# Reading a minibinder's interface with a Bacillota cytoplasmic protein

The target is a cytoplasmic protein from Bacillota, or possibly one domain of it: MENIKSAHRHSERNKKALASAECCGCFYCCAIFSPAAIKEWVEEEDTALCPHCSIDSVIPELPLLPLSTEFLEEMRELWFG

The starting design is a 72-residue minibinder: MRVIAFVVMRMDGKPILKVIARKNDGKIERRYFEVDPNATLRDLRRLIRRRLRAEFGEEVDPNGHFPNPHYR

This is the structural model for those sequences.
Amino acid sequence: MENIKSAHRHSERNKKALASAECCGCFYCCAIFSPAAIKEWVEEEDTALCPHCSIDSVIPELPLLPLSTEFLEEMRELWFG
Amino acid sequence: MRVIAFVVMRMDGKPILKVIARKNDGKIERRYFEVDPNATLRDLRRLIRRRLRAEFGEEVDPNGHFPNPHYR
Repeated sequence: MENIKSAHRHSERNKKALASAECCGCFYCCAIFSPAAIKEWVEEEDTALCPHCSIDSVIPELPLLPLSTEFLEEMRELWFG
Repeated sequence: MRVIAFVVMRMDGKPILKVIARKNDGKIERRYFEVDPNATLRDLRRLIRRRLRAEFGEEVDPNGHFPNPHYR
């Protein structure tokens, strides 16, 4: 099971994982949205930008990473204070 | 070059400035700089402009979205 520290790794090079996920979330603005809403990518790194705040802090929902607003808010506190 | 957004994050207990910017050719770049924990918003924008101009050789608009609520 991912924790708020280990989950950060899913915010990079995540284009493939996001293509397979039904939901994703941003741990800066704490929005949960469909990967289809993603508009911009760091193309050379296959890394999504959040469509709401533009920060590269999008993580996909995964079997070992059940996404929730509470989880995203805890990540925000850890990584951004 | 236009800064899209920048944010200060904690990485291994250090304040790291993450900058996301679009170059004149349209490509998005990410850069990371260790910053002074007491840096002001003005300090961060000056750092961004200086470092990105030096690396990429383009004029830099550093007025991107800065969503950190604790900086004034």

The target site combines a largely hydrophobic surface (Tyr28, Leu49, Ile55, Trp79 and Phe80) with acidic loops bearing Glu12, Glu40, Glu43 to Glu45, and Asp56. The binder meets it with three strands and a loop.

All structures and binding effects here come from computation and would have to be checked by experiment. Each trial alters the best design so far, called the reference, and is compared with it.

## The first strand

Trial 1. What does Ala5Val do on the binder's first strand?

Prediction: The variant is a better predicted binder and becomes the reference. Alanine only grazes the target's Cys53, Ser54 and Ile55, whereas valine rests against the latter two. Its extra methyl groups probably fill spare room, although binder Pro67 loses contact with target Ile55.

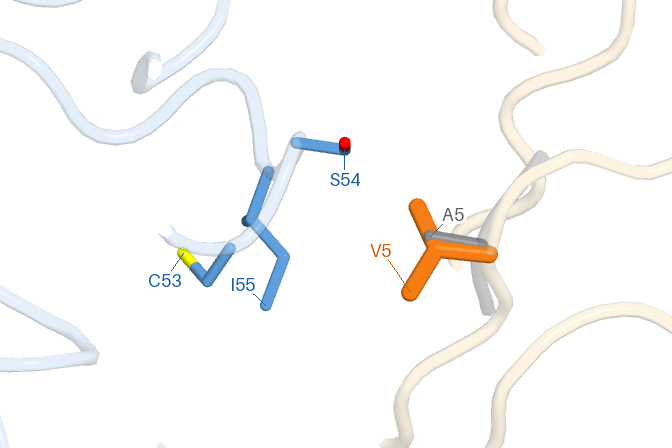
Ala5Val is shown with the old side chain in gray, the new one in orange, and target Cys53, Ser54 and Ile55 in blue. Throughout, dashed lines are the polar contacts of just the one model drawn; the text follows the consensus of the predictions, so the two can differ.

Trial 2. How about Val8Leu, further along the strand?

Prediction: It is predicted to bind about as well, so the reference stands. Either side chain only brushes target Phe80, and the larger one adds no packing.

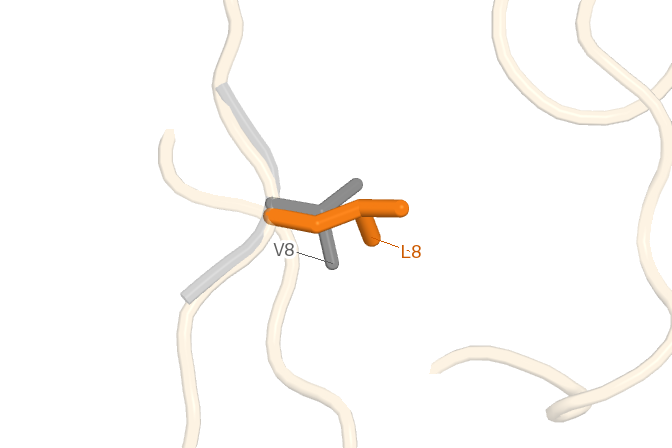
Val8Leu is shown with no target residue near enough to draw.

## The strands facing the acidic loops

Trial 3. What follows from Arg30Asn on the third strand, with Arg46Asn in the helix?

Prediction: This design is predicted to bind better, and both substitutions join the reference. Arg30 forms salt bridges with target Glu45 and Asp56; Asn30 hydrogen-bonds to both and lies against target Val42. A compact polar group may fit here better than a long charged one. Position 46 makes no lasting contact in either form, but the two effects are not separated.

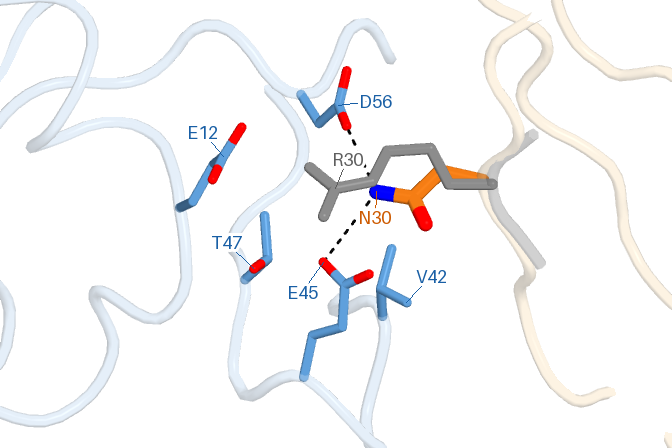
Arg30Asn is shown among target Glu12, Val42, Glu45, Thr47 and Asp56.

Trial 4. What of Ile20Asn on the second strand, with Tyr32Asn on the third?

Prediction: Predicted binding hardly moves, and neither is kept. Position 20 trades packing against target Leu49 and Asp56 for hydrogen bonds to Asp56 and the Ser54 backbone. Position 32 loses its own hydrogen bond to Asp56, so gains and losses may cancel.

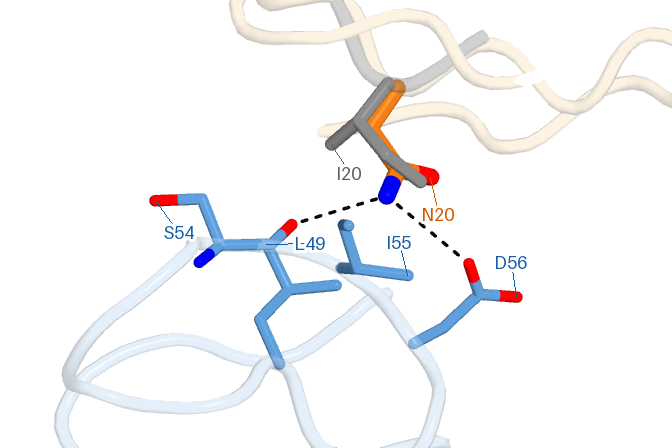
Ile20Asn appears beside target Leu49, Ser54, Ile55 and Asp56.

Trial 5. How do two aromatic rings, Ile20Tyr and Ile28Phe, fare on these strands?

Prediction: The result is a far poorer predicted binder. Both isoleucines lean on target Leu49, with Ile20 also meeting target Asp56 and Ile28 target Val42. The rings may be too bulky, but the variant cannot be placed reliably on the target, so its contacts are unknown.

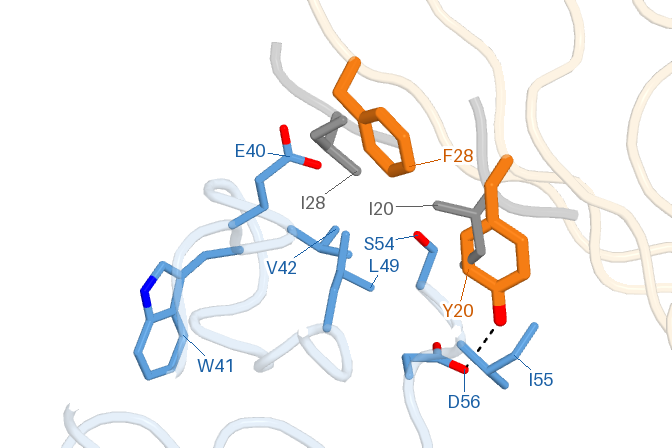
Ile20Tyr and Ile28Phe are shown with target residues including Val42, Leu49 and Asp56.

## Across the sheet

Trial 6. What does one more carbon do in Val7Ile, on the first strand?

Prediction: The design is predicted to bind much as before, and valine stays. Both residues nestle against target Tyr28, Ile55 and Phe80, a patch that seems to accept either branched hydrophobic side chain.

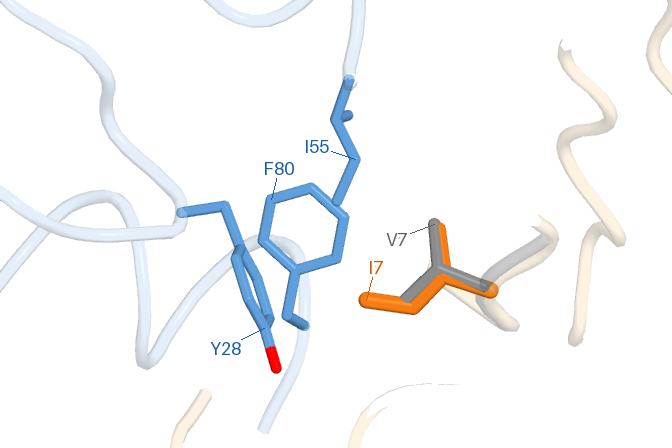
Val7Ile faces target Tyr28, Ile55 and Phe80.

Trial 7. Suppose Val5Ala and Asn30Arg restore two starting residues?

Prediction: The variant is predicted to bind far worse. Ala5 keeps contact with target Ser54 but loses Ile55. Arg30 forms salt bridges with target Glu12 and Asp56, replacing asparagine's hydrogen bonds to Glu45 and Asp56. Either substitution could contribute, and added salt bridges evidently do not guarantee a better design.

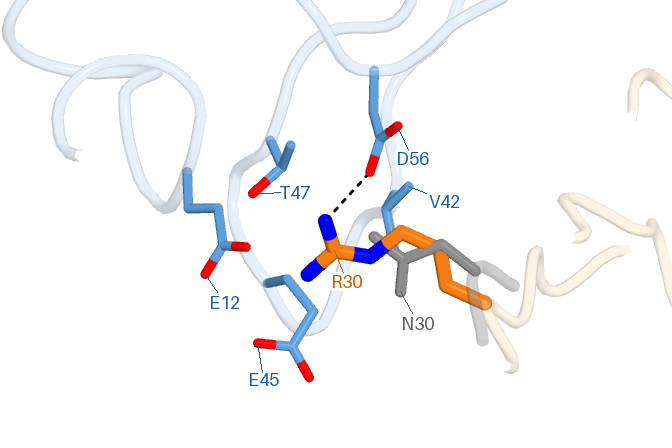
Asn30Arg is shown near target Glu12, Val42, Glu45 and Asp56.

Trial 8. And if Asn30Arg comes with Arg10Lys on the first strand instead?

Prediction: This is a poorer predicted binder than the reference. Lys10 keeps the backbone pairing with target Trp79 but loses arginine's hydrogen bond to the target's Glu77 backbone, and binder Met11 comes off Trp79. Arg30 forms salt bridges with target Glu12, Glu45 and Asp56. The result again fits a preference for Asn30 without isolating it.

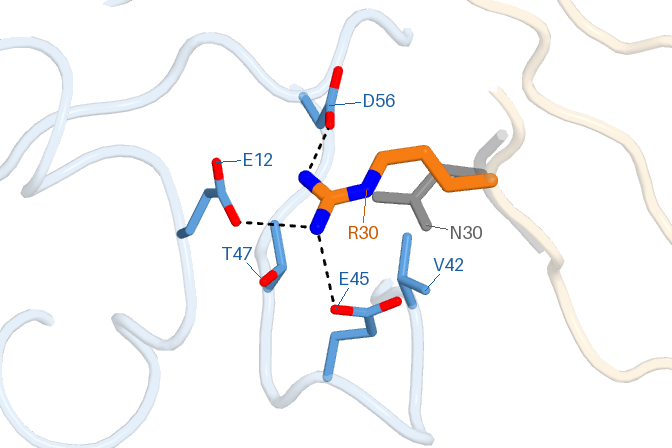
Asn30Arg appears with target Glu12, Val42, Glu45, Thr47 and Asp56.

Trial 9. What happens with the smaller residues of Ile20Ser and Asn30Gly?

Prediction: The design is predicted to bind much worse. Ser20 scarcely reaches target Leu49, and Gly30 has no side chain to hydrogen-bond with target Glu45 and Asp56. Shrinking both probably leaves this part of the interface underfilled.

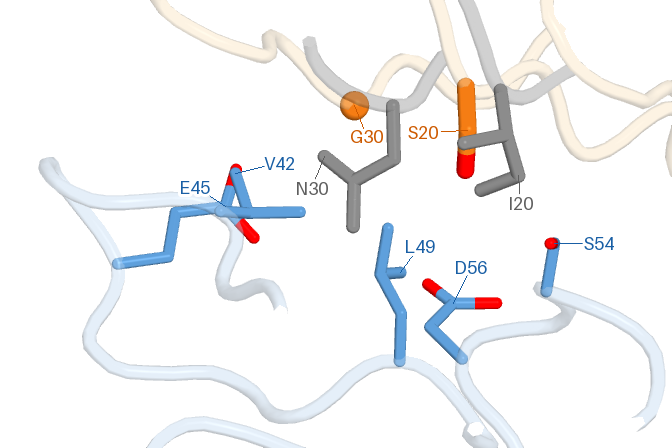
Asn30Gly and Ile20Ser are shown with target Val42, Glu45, Leu49, Ser54 and Asp56.

Trial 10. How do Lys18Glu and Arg22Lys play out on the second strand?

Prediction: They give a far poorer predicted binder. Lys22 preserves the salt bridge to target Glu40. Lys18, however, has a salt bridge and a hydrogen bond with target Asp56, and glutamate replaces these with a nearby like charge. That repulsion is the likelier cause.

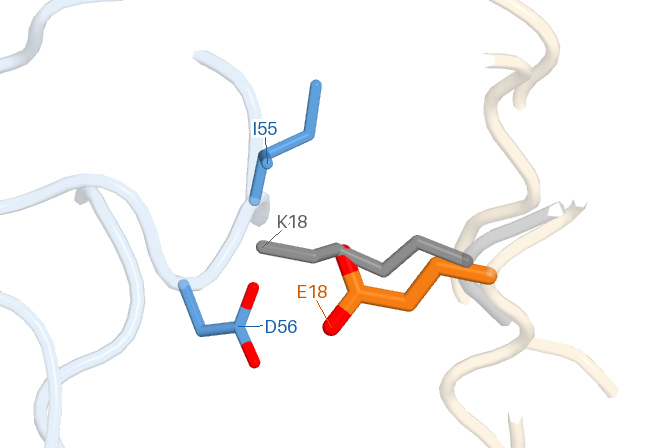
Lys18Glu sits beside target Ile55 and Asp56.

## The binder's loops and the edge of its sheet

Trial 11. What comes of two loop substitutions, Asp12Glu and Pro69Lys?

Prediction: Expected binding is essentially unchanged, and the reference stays. Binder Asp12 only skims target Lys5, as Pro69 does target Tyr28. Neither replacement holds a contact, and there seems to be little to lose.

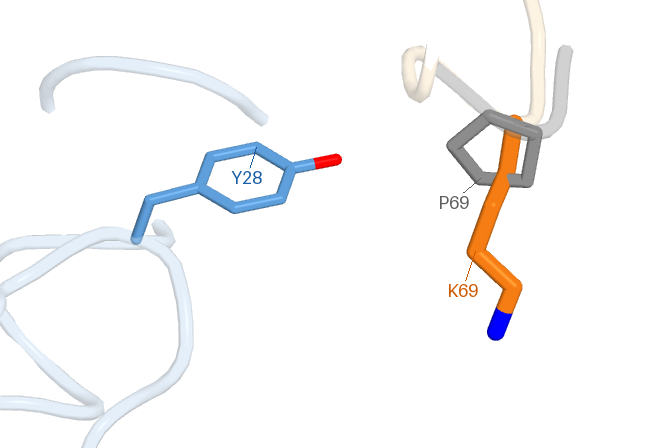
Pro69Lys is shown with target Tyr28.

Trial 12. How does the first strand respond to Val8Ile and Arg10Pro?

Prediction: The variant is a comparable predicted binder and is not kept. Position 8 still just brushes target Phe80. Proline, which has no backbone NH, loses the hydrogen bonds to target Trp79 and Glu77 but settles against Phe80 and Gly81. That packing may compensate.

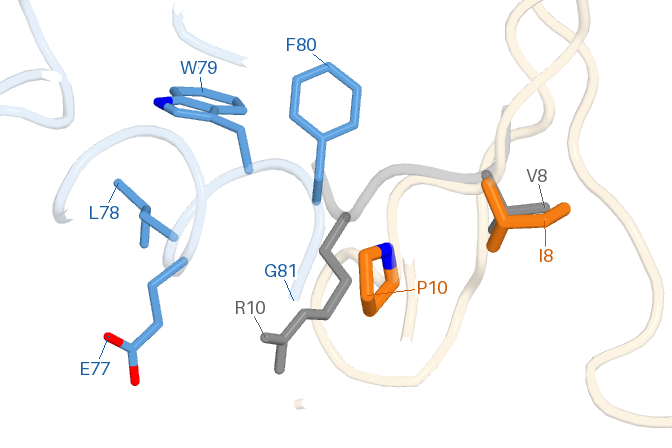
Arg10Pro and Val8Ile are shown along target Glu77 to Gly81.

## Around the target's Asp56 and aromatic patch

Trial 13. What do Lys18Ala and Ile20Val do on the second strand?

Prediction: The design is predicted to bind worse. Ala18 gives up lysine's salt bridge and other contacts with target Asp56. Val20 still meets target Leu49 but also loses Asp56, which suggests that engaging this aspartate matters.

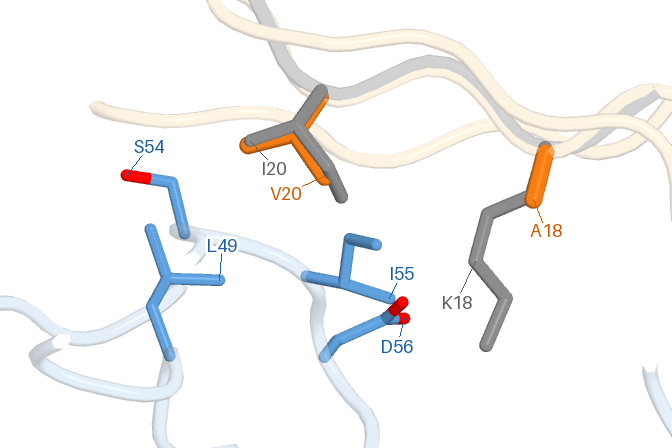
Ile20Val and Lys18Ala appear with target Leu49, Ser54, Ile55 and Asp56.

Trial 14. What about an aromatic residue on the first strand, Met9Tyr?

Prediction: This substitution alone makes a far poorer predicted binder. Both side chains lie against target Trp79 and Phe80, though neighboring binder Arg10 loses its hydrogen bond to target Glu77. The contacts do not fully explain so large a drop; flexible methionine may fit these rings as rigid tyrosine cannot.

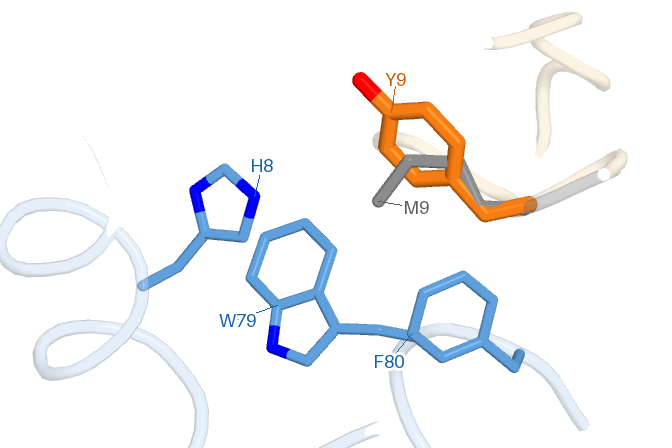
Met9Tyr is shown with target His8, Trp79 and Phe80.

Trial 15. What if Ile20Asn is paired with Pro67Phe in the binder's loop?

Prediction: The pair is predicted to bind far worse. Asn20 makes the same trade as in trial 4. Phe67 keeps proline's packing and backbone hydrogen bond with target Tyr28 and adds target Cys53 and Ile55, so the contacts offer no clear explanation. Since Asn20 is tolerated in trial 4, losing proline's restraint on the loop is a plausible but unproven cause.

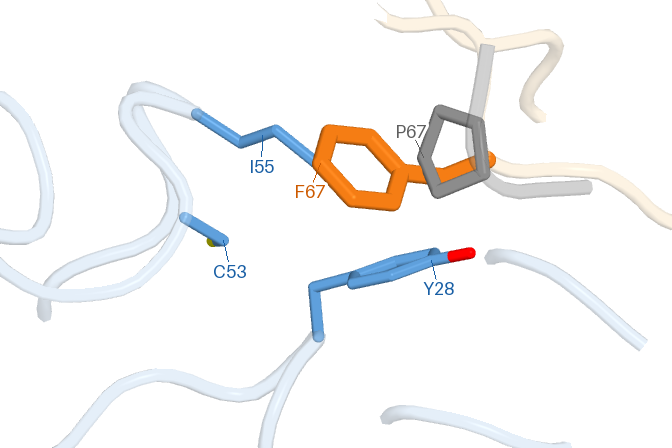
Pro67Phe appears beside target Tyr28, Cys53 and Ile55.

## The third strand and the C-terminal loop

Trial 16. Where do Glu29Val on the third strand and Tyr71Pro in the loop lead?

Prediction: The design is predicted to bind about equally, and the reference holds. Val29 removes a negative charge near target Glu44 but only grazes target Val42. Position 71 has no lasting contact either way. Easing the repulsion brings no evident gain in this pairing.

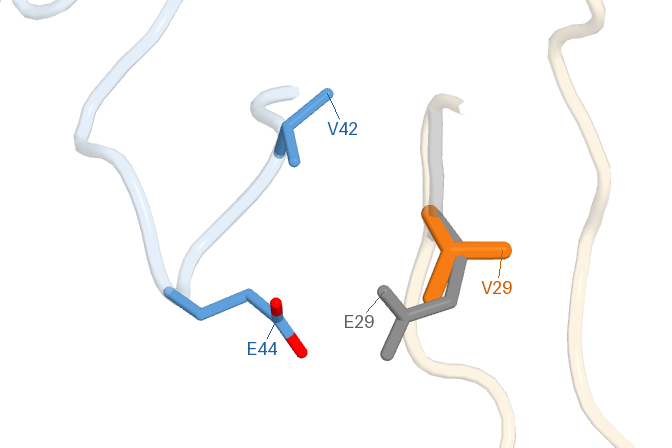
Glu29Val is shown near target Val42 and Glu44.

Trial 17. What is the effect of Tyr32Glu and Phe33Tyr on the third strand?

Prediction: The variant is a much poorer predicted binder. Glu32 loses tyrosine's hydrogen bond to target Asp56 and brings a like charge near target Glu12. Position 33 stays out of steady contact. Trial 4 loses the same bond with no net cost, so the added charge is the more likely problem.

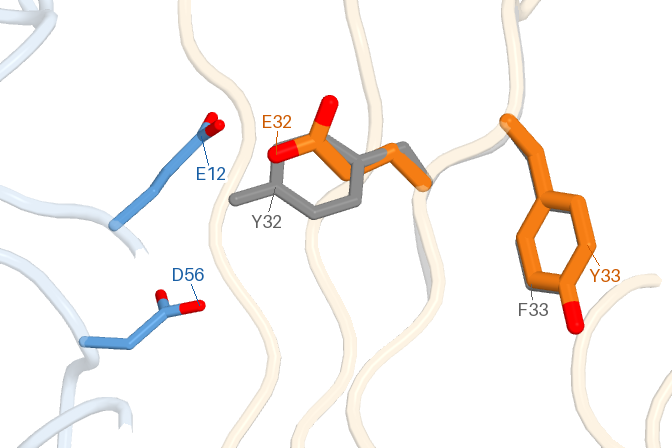
Tyr32Glu and Phe33Tyr are shown with target Glu12 and Asp56.

Trial 18. How does Glu29Val fare alongside the loop substitution Asn68Gln?

Prediction: This design is predicted to bind better, and both substitutions enter the reference. Asn68 hardly reaches target Tyr28 and Phe80, whereas the longer glutamine rests on Tyr28. Val29 again removes the like charge near target Glu44. Trial 16 points toward glutamine as the main contributor, though it is not tested alone.

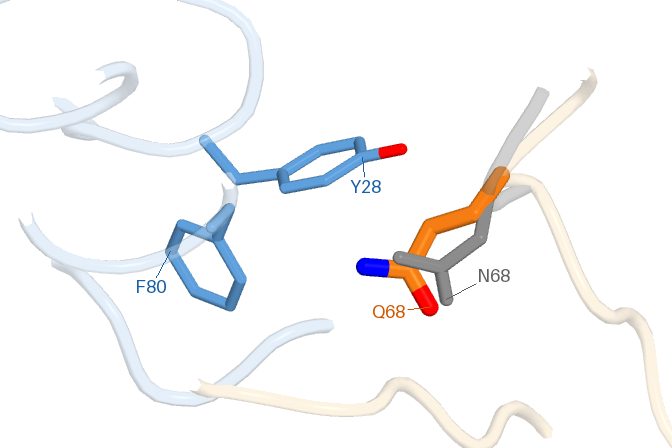
Asn68Gln appears with target Tyr28 and Phe80.

## Beside the target's Ser54 and Ile55

Trial 19. What does Val5Tyr do on the first strand?

Prediction: It is predicted to bind far worse. Tyrosine keeps target Ile55 and gains packing and a hydrogen bond with Asp56, but leaves Ser54. Elsewhere, binder Met9 loses target Phe80, Arg10 its backbone bond to target Trp79, and Ile20 its contact with target Leu49. The ring probably overfills the space and shifts the sheet.

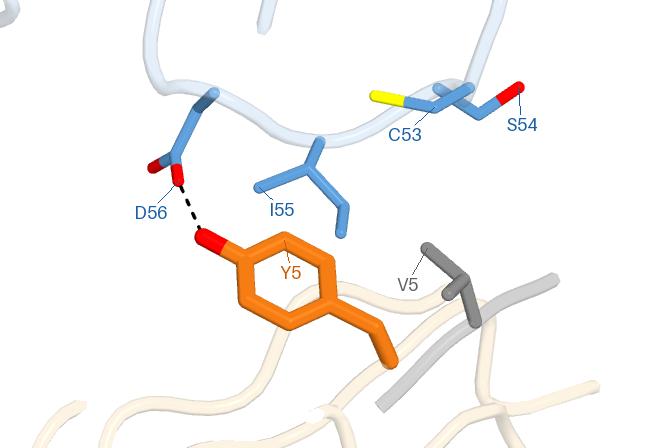
Val5Tyr is shown against target Cys53, Ser54, Ile55 and Asp56.

## The whole interface

The best design is that of trial 18, a far better predicted binder than the start, with a confidently modelled interface. It carries Ala5Val, Glu29Val, Arg30Asn, Arg46Asn and Asn68Gln.

Its sequence is: MRVIVFVVMRMDGKPILKVIARKNDGKIVNRYFEVDPNATLRDLRNLIRRRLRAEFGEEVDPNGHFPQPHYR

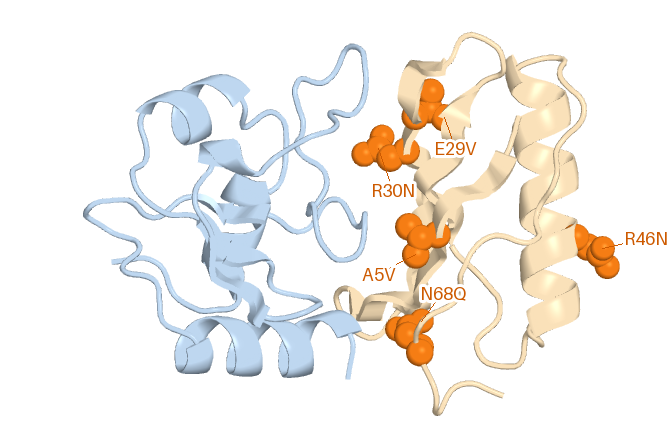
The final complex is shown with the target in pale blue, the binder in pale orange, and side chains that differ from the start as orange spheres.

On the hydrophobic surface, the predictions favor moderately sized side chains: valine at binder position 5 against target Ser54 and Ile55, valine or isoleucine at 7, and methionine at 9 against target Trp79 and Phe80. In the loop, they favor Pro67 and Gln68 on target Tyr28.

Toward the acidic loops, they favor surrounding target Asp56 with positive Lys18 and the hydrogen-bonding Asn30 and Tyr32. A positive residue at binder position 22 pairs with target Glu40, while Ile20 and Ile28 cover target Leu49. Binder positions 8, 12, 69 and 71 appear tolerant of the changes tried.

The predictions disfavor tyrosine at 5 or 9. With less certainty, because the substitutions come in pairs, they also disfavor acidic residues at 18 or 32, arginine at 30, aromatic rings at 20, 28 and 67, and side chains trimmed too short to reach target Asp56.